# Nanobody against the TRAM domain-containing protein from Haloarcula

Both sequences are numbered sequentially along the chain shown.

Target: MLKQQQRSCERASVVVSPMDDDGRMELRDVEADETYEVVDYIDSELATKLRSLSAGEAVNLELLSGSESGVFGAVRIESSGPSARFQ

Starting nanobody: QVQLVESGGGLVQAGGSLRLSCAASGFPVSTKSMYWYRQAPGKEREWVAAILSRLKITEYADSVKGRFTISRDNAKNTVYLQMNSLKPEDTAVYYCYVLTRDGYWGQGTQVTVSA

The structures and the binding outcomes on this page are all computed by models; nothing here has been measured.

## The CDR2 tip and CDR1

The first mutant is R54S/L55F, two neighboring changes in the binder's CDR2. The starting design, which serves as the current lead, has no pose the model is sure of, so what Arg54 and Leu55 touch on the target is unknown. Serine gives up arginine's charge and length, while phenylalanine swaps an aliphatic side chain for an aromatic one. Binding verdict for R54S/L55F in the binder: worsened, by prediction. The starting design stays the lead. The mutant has no reliable pose either, so the contacts cannot say why, or which change matters.

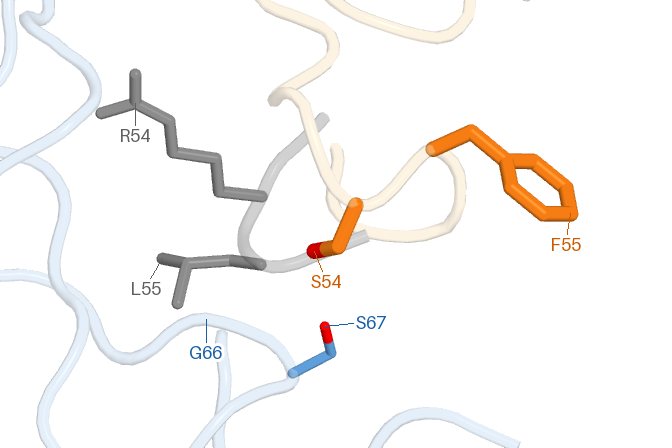
R54S/L55F in close-up near target Gly66 and Ser67, with the old side chains in gray, the new ones in orange and the target's residues in blue. Each close-up shows one of several predicted models, with close polar atoms joined by dashes; the text goes by what most predictions agree on, which may be fewer bonds.

The next mutant, S33I/R54T, joins a CDR1 change to a CDR2 change. Ser33 is small and polar, and isoleucine is larger and greasy; threonine at 54 is short and uncharged. The lead's contacts at both sites are still unresolved. The S33I/R54T mutant's affinity for the target is predicted to decrease, and the lead is unchanged. Again no dependable pose emerges. Losing arginine's positive charge is one possible cause, but the isoleucine could equally be to blame.

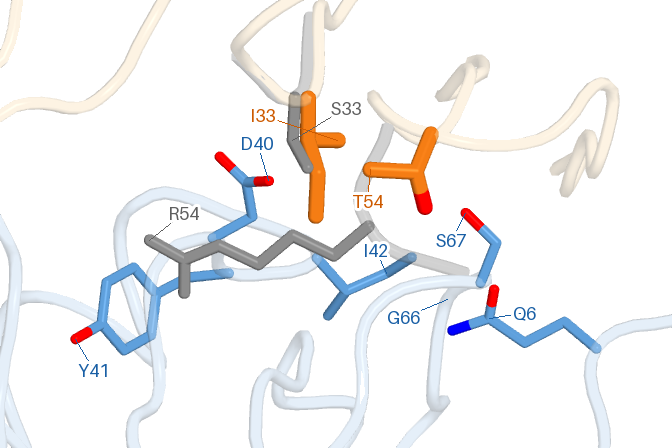
S33I/R54T in close-up, with target residues Gln6, Asp40, Tyr41, Ile42, Gly66 and Ser67.

K32Y is a single change in CDR1, replacing a long, positively charged side chain with an aromatic one. What Lys32 does in the lead is not resolved. K32Y, when placed in the current lead, is predicted to shift binding to the target favorably, so it is carried forward. The model now settles on a pose, yet Tyr32 makes no lasting contact with the target in it. The contacts therefore leave the gain unexplained.

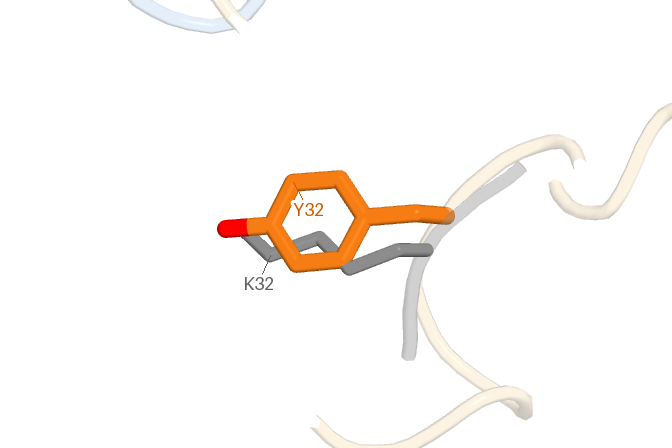
K32Y in close-up, with no target residue close enough to be drawn.

## CDR2, CDR1 and CDR3 across the target surface

R54E/I57H changes two CDR2 residues whose contacts can now be read. In the lead, the Arg54 side chain hydrogen-bonds to the backbone of target Asp22 and packs against Val39, though it sits near the like charge of Arg24. The backbone of residue 54 also hydrogen-bonds to Asp40. Ile57 packs against Gln6 and Leu64. In the modelled complex, the R54E/I57H mutant binds far less favorably than the current lead, which stays in place. The confident pose is gone. Glutamate puts a negative charge where arginine faced Asp22, a likely cost, but histidine's share cannot be separated.

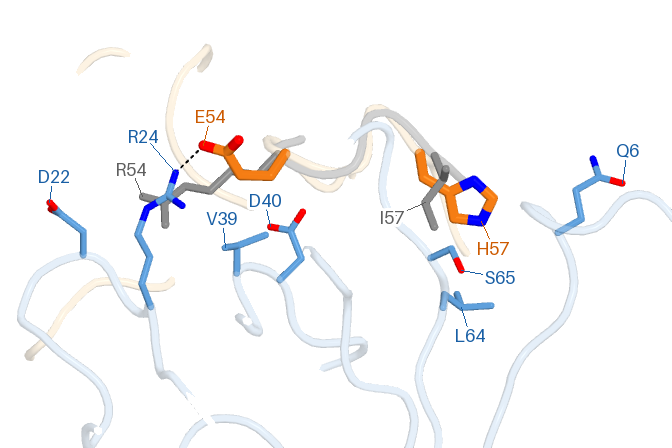
R54E/I57H in close-up, with target residues Gln6, Asp22, Arg24, Val39, Asp40, Leu64 and Ser65.

Y35V/L99M pairs a CDR1 change with a CDR3 change. In the lead, the Tyr35 side chain hydrogen-bonds to the backbone of target Tyr41 and packs on Ile42 and Asp43. Leu99 rests against Tyr41 and Ala47. Looking at Y35V/L99M, the predicted binding verdict is favorable, and the pair becomes the new lead. Val35 keeps just a slight touch on Ile42, while Met99 now packs on Asp43 and Ser44. Since Tyr35's contacts are mostly lost, the list does not explain the gain. Methionine may be the helpful half, but this mutant cannot show it.

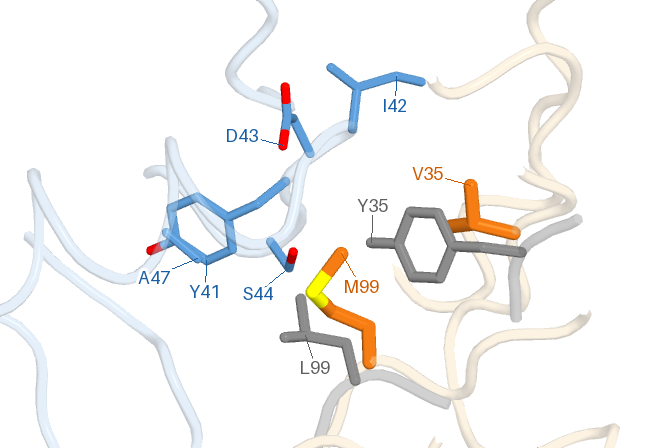
Y35V/L99M in close-up, with target residues Tyr41, Ile42, Asp43, Ser44 and Ala47.

S53G/R101G puts glycine at one site in CDR2 and one in CDR3. Ser53 has a marginal contact with target Asp40, and Arg101 has no lasting contact in the lead. S53G/R101G is expected to make binding weaker, so neither change is kept. Yet contacts appear: the backbones of Gly53 and Gly101 hydrogen-bond to Asp40 and Arg51. Elsewhere the binder's Ser33, Tyr37 and Trp47 gain hydrogen bonds to Tyr41, Ser44 and Ile42, while Arg54 stops packing on Asp40. On balance, these contacts do not account for the loss.

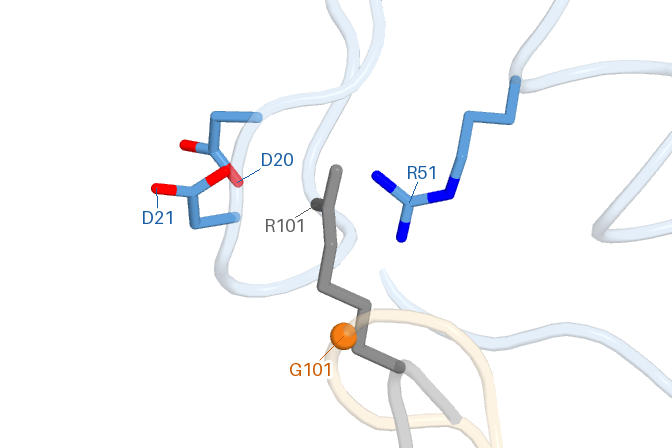
The R101G change in close-up, with target residues Asp20, Asp21 and Arg51.

V35Y/I57L returns tyrosine to position 35 and replaces one aliphatic side chain with another in CDR2. In the lead, Val35 just grazes target Ile42, and Ile57 packs on Leu64 and Gly66. Binding verdict for V35Y/I57L in the binder: improved, by prediction. Both changes are carried forward. Tyr35 recovers its hydrogen bond to the backbone of Tyr41 and its packing on Ile42 and Asp43, while Leu57 moves onto Arg7. Binder Tyr37 and Trp47 also gain hydrogen bonds to Ser44 and the backbone of Ile42. Tyrosine probably helps by offering both an aromatic ring and a polar group, though leucine's part is not isolated.

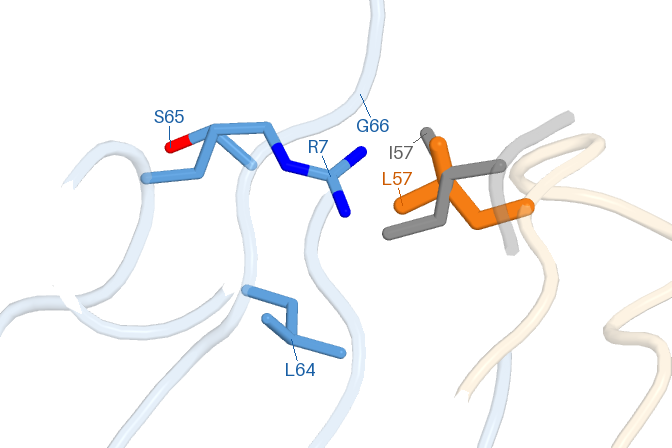
The I57L change in close-up, with target residues Arg7, Leu64, Ser65 and Gly66.

## Arg54, Leu55 and Tyr35

R54L tests the CDR2 arginine alone. In the lead, its side chain hydrogen-bonds to the backbone of target Asp22 and packs on Asp22, Arg24 and Val39, with the like charge of Arg24 still nearby. Its backbone bonds to Asp40. The R54L mutant's affinity for the target is predicted to decrease greatly, and the lead stands. No trustworthy pose remains. Leucine has bulk but neither charge nor hydrogen-bonding ability, so the likely loss is arginine's polar, positive end.

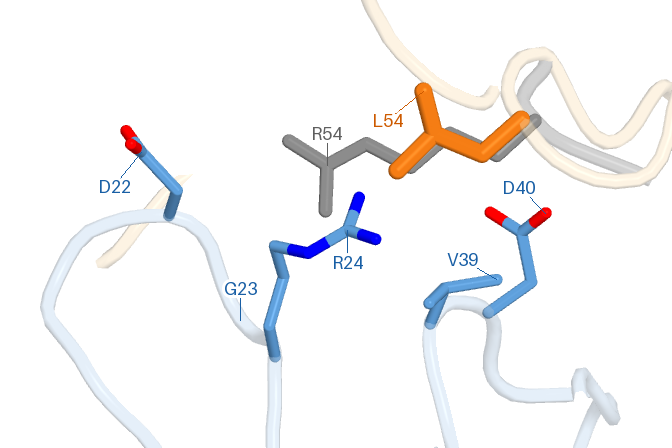
R54L in close-up, with target residues Asp22, Gly23, Arg24, Val39 and Asp40.

Y35S is a single CDR1 change. Tyr35 holds the backbone of target Tyr41 through its side chain and packs on Ile42 and Asp43. Y35S, when placed in the current lead, is predicted to shift binding to the target strongly and unfavorably, so Tyr35 stays. Ser35 has only a faint contact with Ile42, and binder Met99 loses its packing on Tyr41 and Ser44. Serine is polar but small and has no ring, which probably leaves this surface poorly covered.

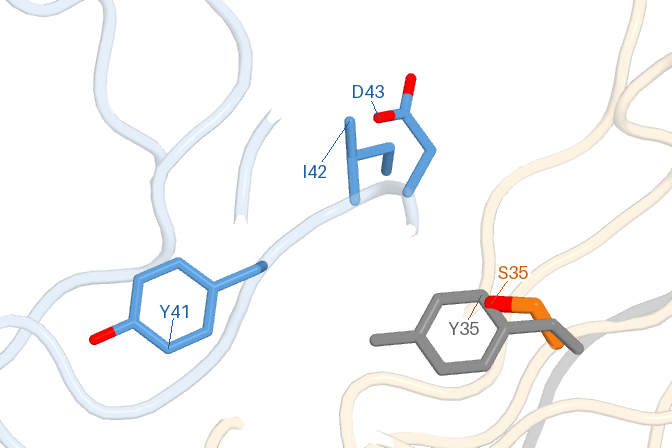
Y35S in close-up, with target residues Tyr41, Ile42 and Asp43.

R54L/L55A changes both residues at the CDR2 tip. Arg54 has the contacts described for R54L. Leu55 packs on target Val39, Asp40, Val71 and Phe72, and its backbone hydrogen-bonds to Asp40. In the modelled complex, the R54L/L55A mutant binds far less favorably than the current lead, which is retained. The pose is no longer reliable. Alanine is probably too small to fill leucine's place, but R54L alone already carries a large predicted loss, so the cost of L55A stays unknown.

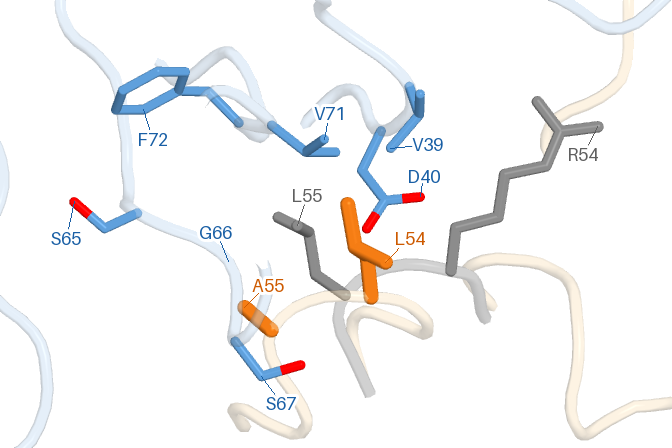
R54L/L55A in close-up, with target residues Val39, Asp40, Ser65, Gly66, Ser67, Val71 and Phe72.

## Edges of the interface: CDR1, CDR2 and CDR3

P28T/S53T places threonine at one site in CDR1 and one in CDR2. Pro28 has no lasting contact with the target, and Ser53 lightly touches Asp40. Looking at P28T/S53T, the predicted binding verdict is favorable, and the mutant becomes the new lead. The two threonines touch no more than the old residues did; the one listed gain is binder Leu55 packing on Gly73. That is too little to explain the result or to credit either change.

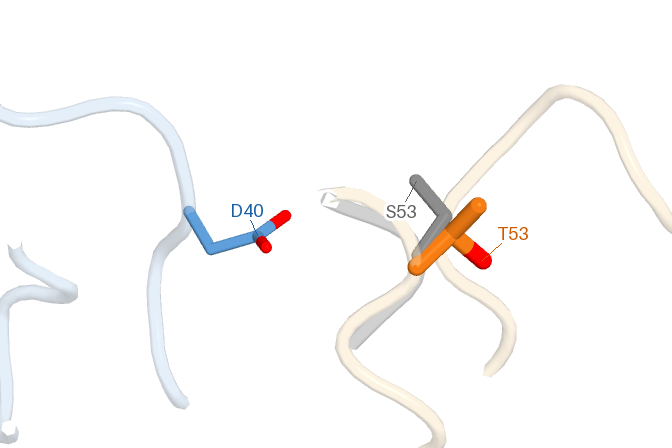
The S53T change in close-up, with target residue Asp40.

E59D/R101Y pairs a CDR2 change with a CDR3 change. In the lead, Glu59 hydrogen-bonds to target Gln6 and packs on Ile42 and Leu64. Arg101 packs on Asp21 and forms a salt bridge with it, despite the like charge of nearby Arg51. E59D/R101Y is expected to make binding much weaker, and the lead does not change. Asp59 switches to a salt bridge with Arg7, while Tyr101 still packs on Asp21. Tyrosine lacks the positive charge that paired with Asp21, a plausible cost, but the shorter Asp59 may contribute too.

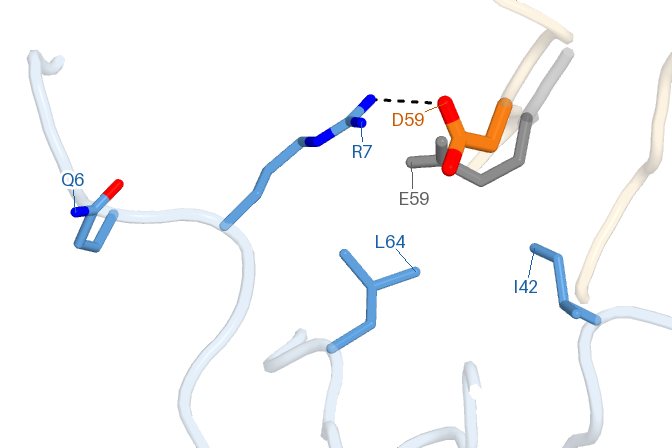
The E59D change in close-up, with target residues Gln6, Arg7, Ile42 and Leu64.

L55W/M99L changes one hydrophobic residue in CDR2 and one in CDR3. Leu55 packs on target Val39, Asp40, Val71, Phe72 and Gly73, with its backbone bonded to Asp40. Met99 packs on Tyr41, Ser44 and Ala47. Binding verdict for L55W/M99L in the binder: much worsened, by prediction. The lead holds. Neither new residue has a pose that can be trusted. Tryptophan may be too large for leucine's place, but the two changes cannot be told apart.

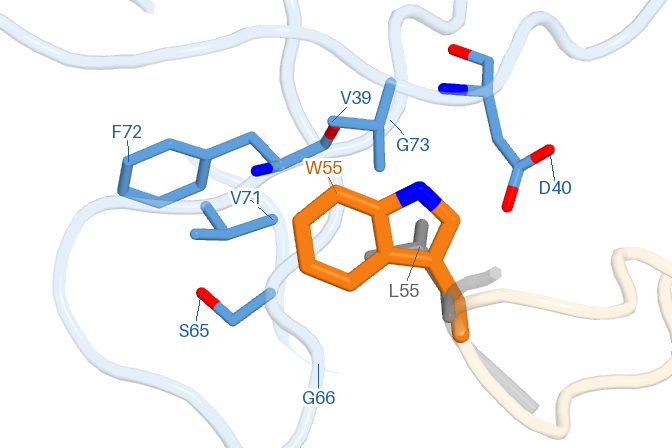
The L55W change in close-up, laid onto the earlier design's pose, with target residues Val39, Asp40, Ser65, Gly66, Val71, Phe72 and Gly73.

T58M/M99I again joins CDR2 to CDR3. Thr58 has a slight contact with target Gln6, and Met99 packs on Tyr41, Ser44 and Ala47. The T58M/M99I mutant's affinity for the target is predicted to decrease greatly, so both old residues stay. Neither Met58 nor Ile99 holds a lasting contact. Isoleucine is shorter than methionine and may not reach the same surface, though T58M could also be responsible.

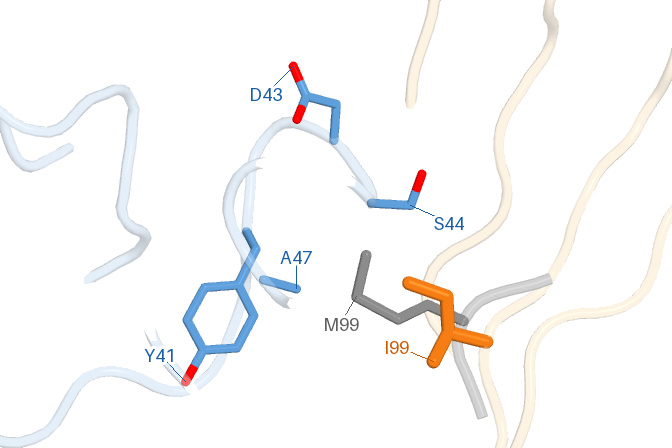
The M99I change in close-up, with target residues Tyr41, Asp43, Ser44 and Ala47.

## Arg54 and its surroundings

Y35V/R54L combines changes in CDR1 and CDR2. Tyr35 has its usual contacts with target Tyr41, Ile42 and Asp43. The Arg54 side chain now hydrogen-bonds to the backbones of both Asp22 and Val39, besides its packing and its own backbone bond to Asp40. Y35V/R54L, when placed in the current lead, is predicted to shift binding to the target strongly and unfavorably, and is not kept. The confident pose disappears. Losing arginine's charge and hydrogen bonds is a likely cause, as with R54L alone; valine's share is unclear.

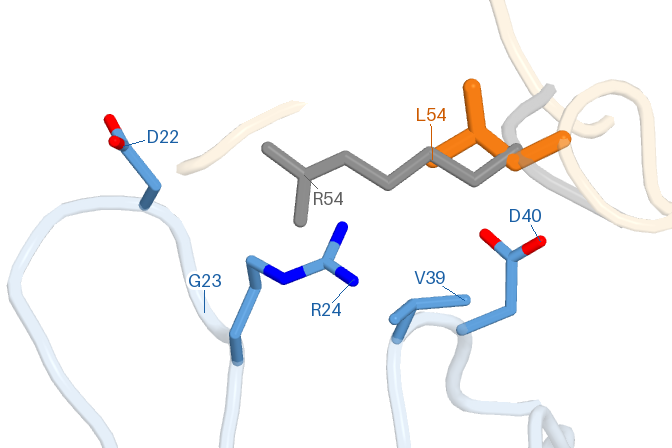
The R54L change in close-up, with target residues Asp22, Gly23, Arg24, Val39 and Asp40.

R54G removes the whole side chain at position 54, and with it the groups that reach target Asp22, Arg24 and Val39. In the modelled complex, the R54G mutant binds far less favorably than the current lead, which remains. Gly54 keeps the backbone hydrogen bond to Asp40, and binder Leu55 gains packing on Leu64. However, Tyr35 stops packing on Ile42 and Asp43, and Tyr37 loses its hydrogen bond to Ser44. The backbone bond alone is apparently not enough without arginine's side chain.

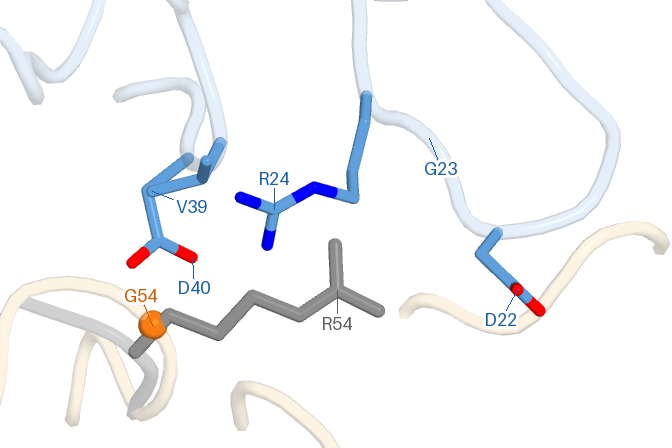
R54G in close-up, with target residues Asp22, Gly23, Arg24, Val39 and Asp40.

## The final design

The best design overall is the lead set by P28T/S53T. It differs from the start by P28T, K32Y, S53T, I57L and L99M, and is predicted to bind far better, with moderate confidence in its interface.

Final nanobody: QVQLVESGGGLVQAGGSLRLSCAASGFTVSTYSMYWYRQAPGKEREWVAAILTRLKLTEYADSVKGRFTISRDNAKNTVYLQMNSLKPEDTAVYYCYVMTRDGYWGQGTQVTVSA

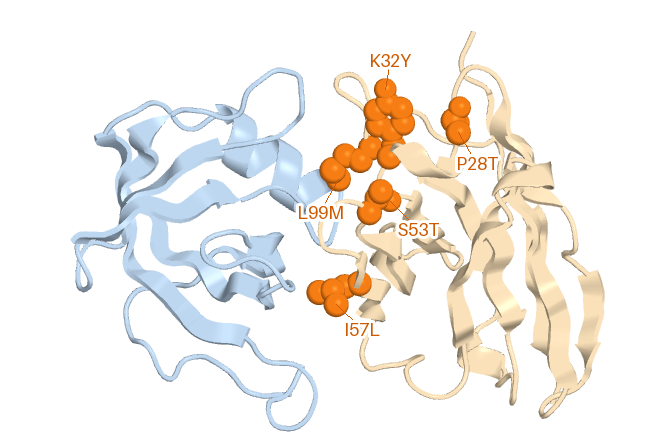
The whole final complex, with the target in pale blue, the binder in pale orange and the side chains that differ from the start as orange spheres.

## What this target wants from a binder

The predictions favor a long, positively charged arginine at position 54, reaching the backbones of target Asp22 and Val39. This is the firmest lesson: leucine and glycine each fail there as single changes, and the mutants carrying serine, threonine or glutamate are also predicted to be worse.

Position 35 favors an aromatic residue with a polar group, set against Tyr41, Ile42 and Asp43. Serine alone is predicted to be costly. Valine is less clear, since it came with a gain alongside L99M.

Position 55 appears to want a medium-sized hydrophobic side chain against Val39, Val71 and Phe72, and position 99 seems to suit methionine beside Tyr41, Ser44 and Ala47. Every change away from these was paired, so both preferences are tentative. So is the case for keeping Arg101 opposite Asp21 and Glu59 beside Gln6.

The gain from K32Y stands on its own but lacks a contact to explain it, while those from P28T/S53T and I57L cannot be assigned to single changes. Above all, the predictions advise against trading away Arg54's charge and reach, or shrinking Tyr35 to serine.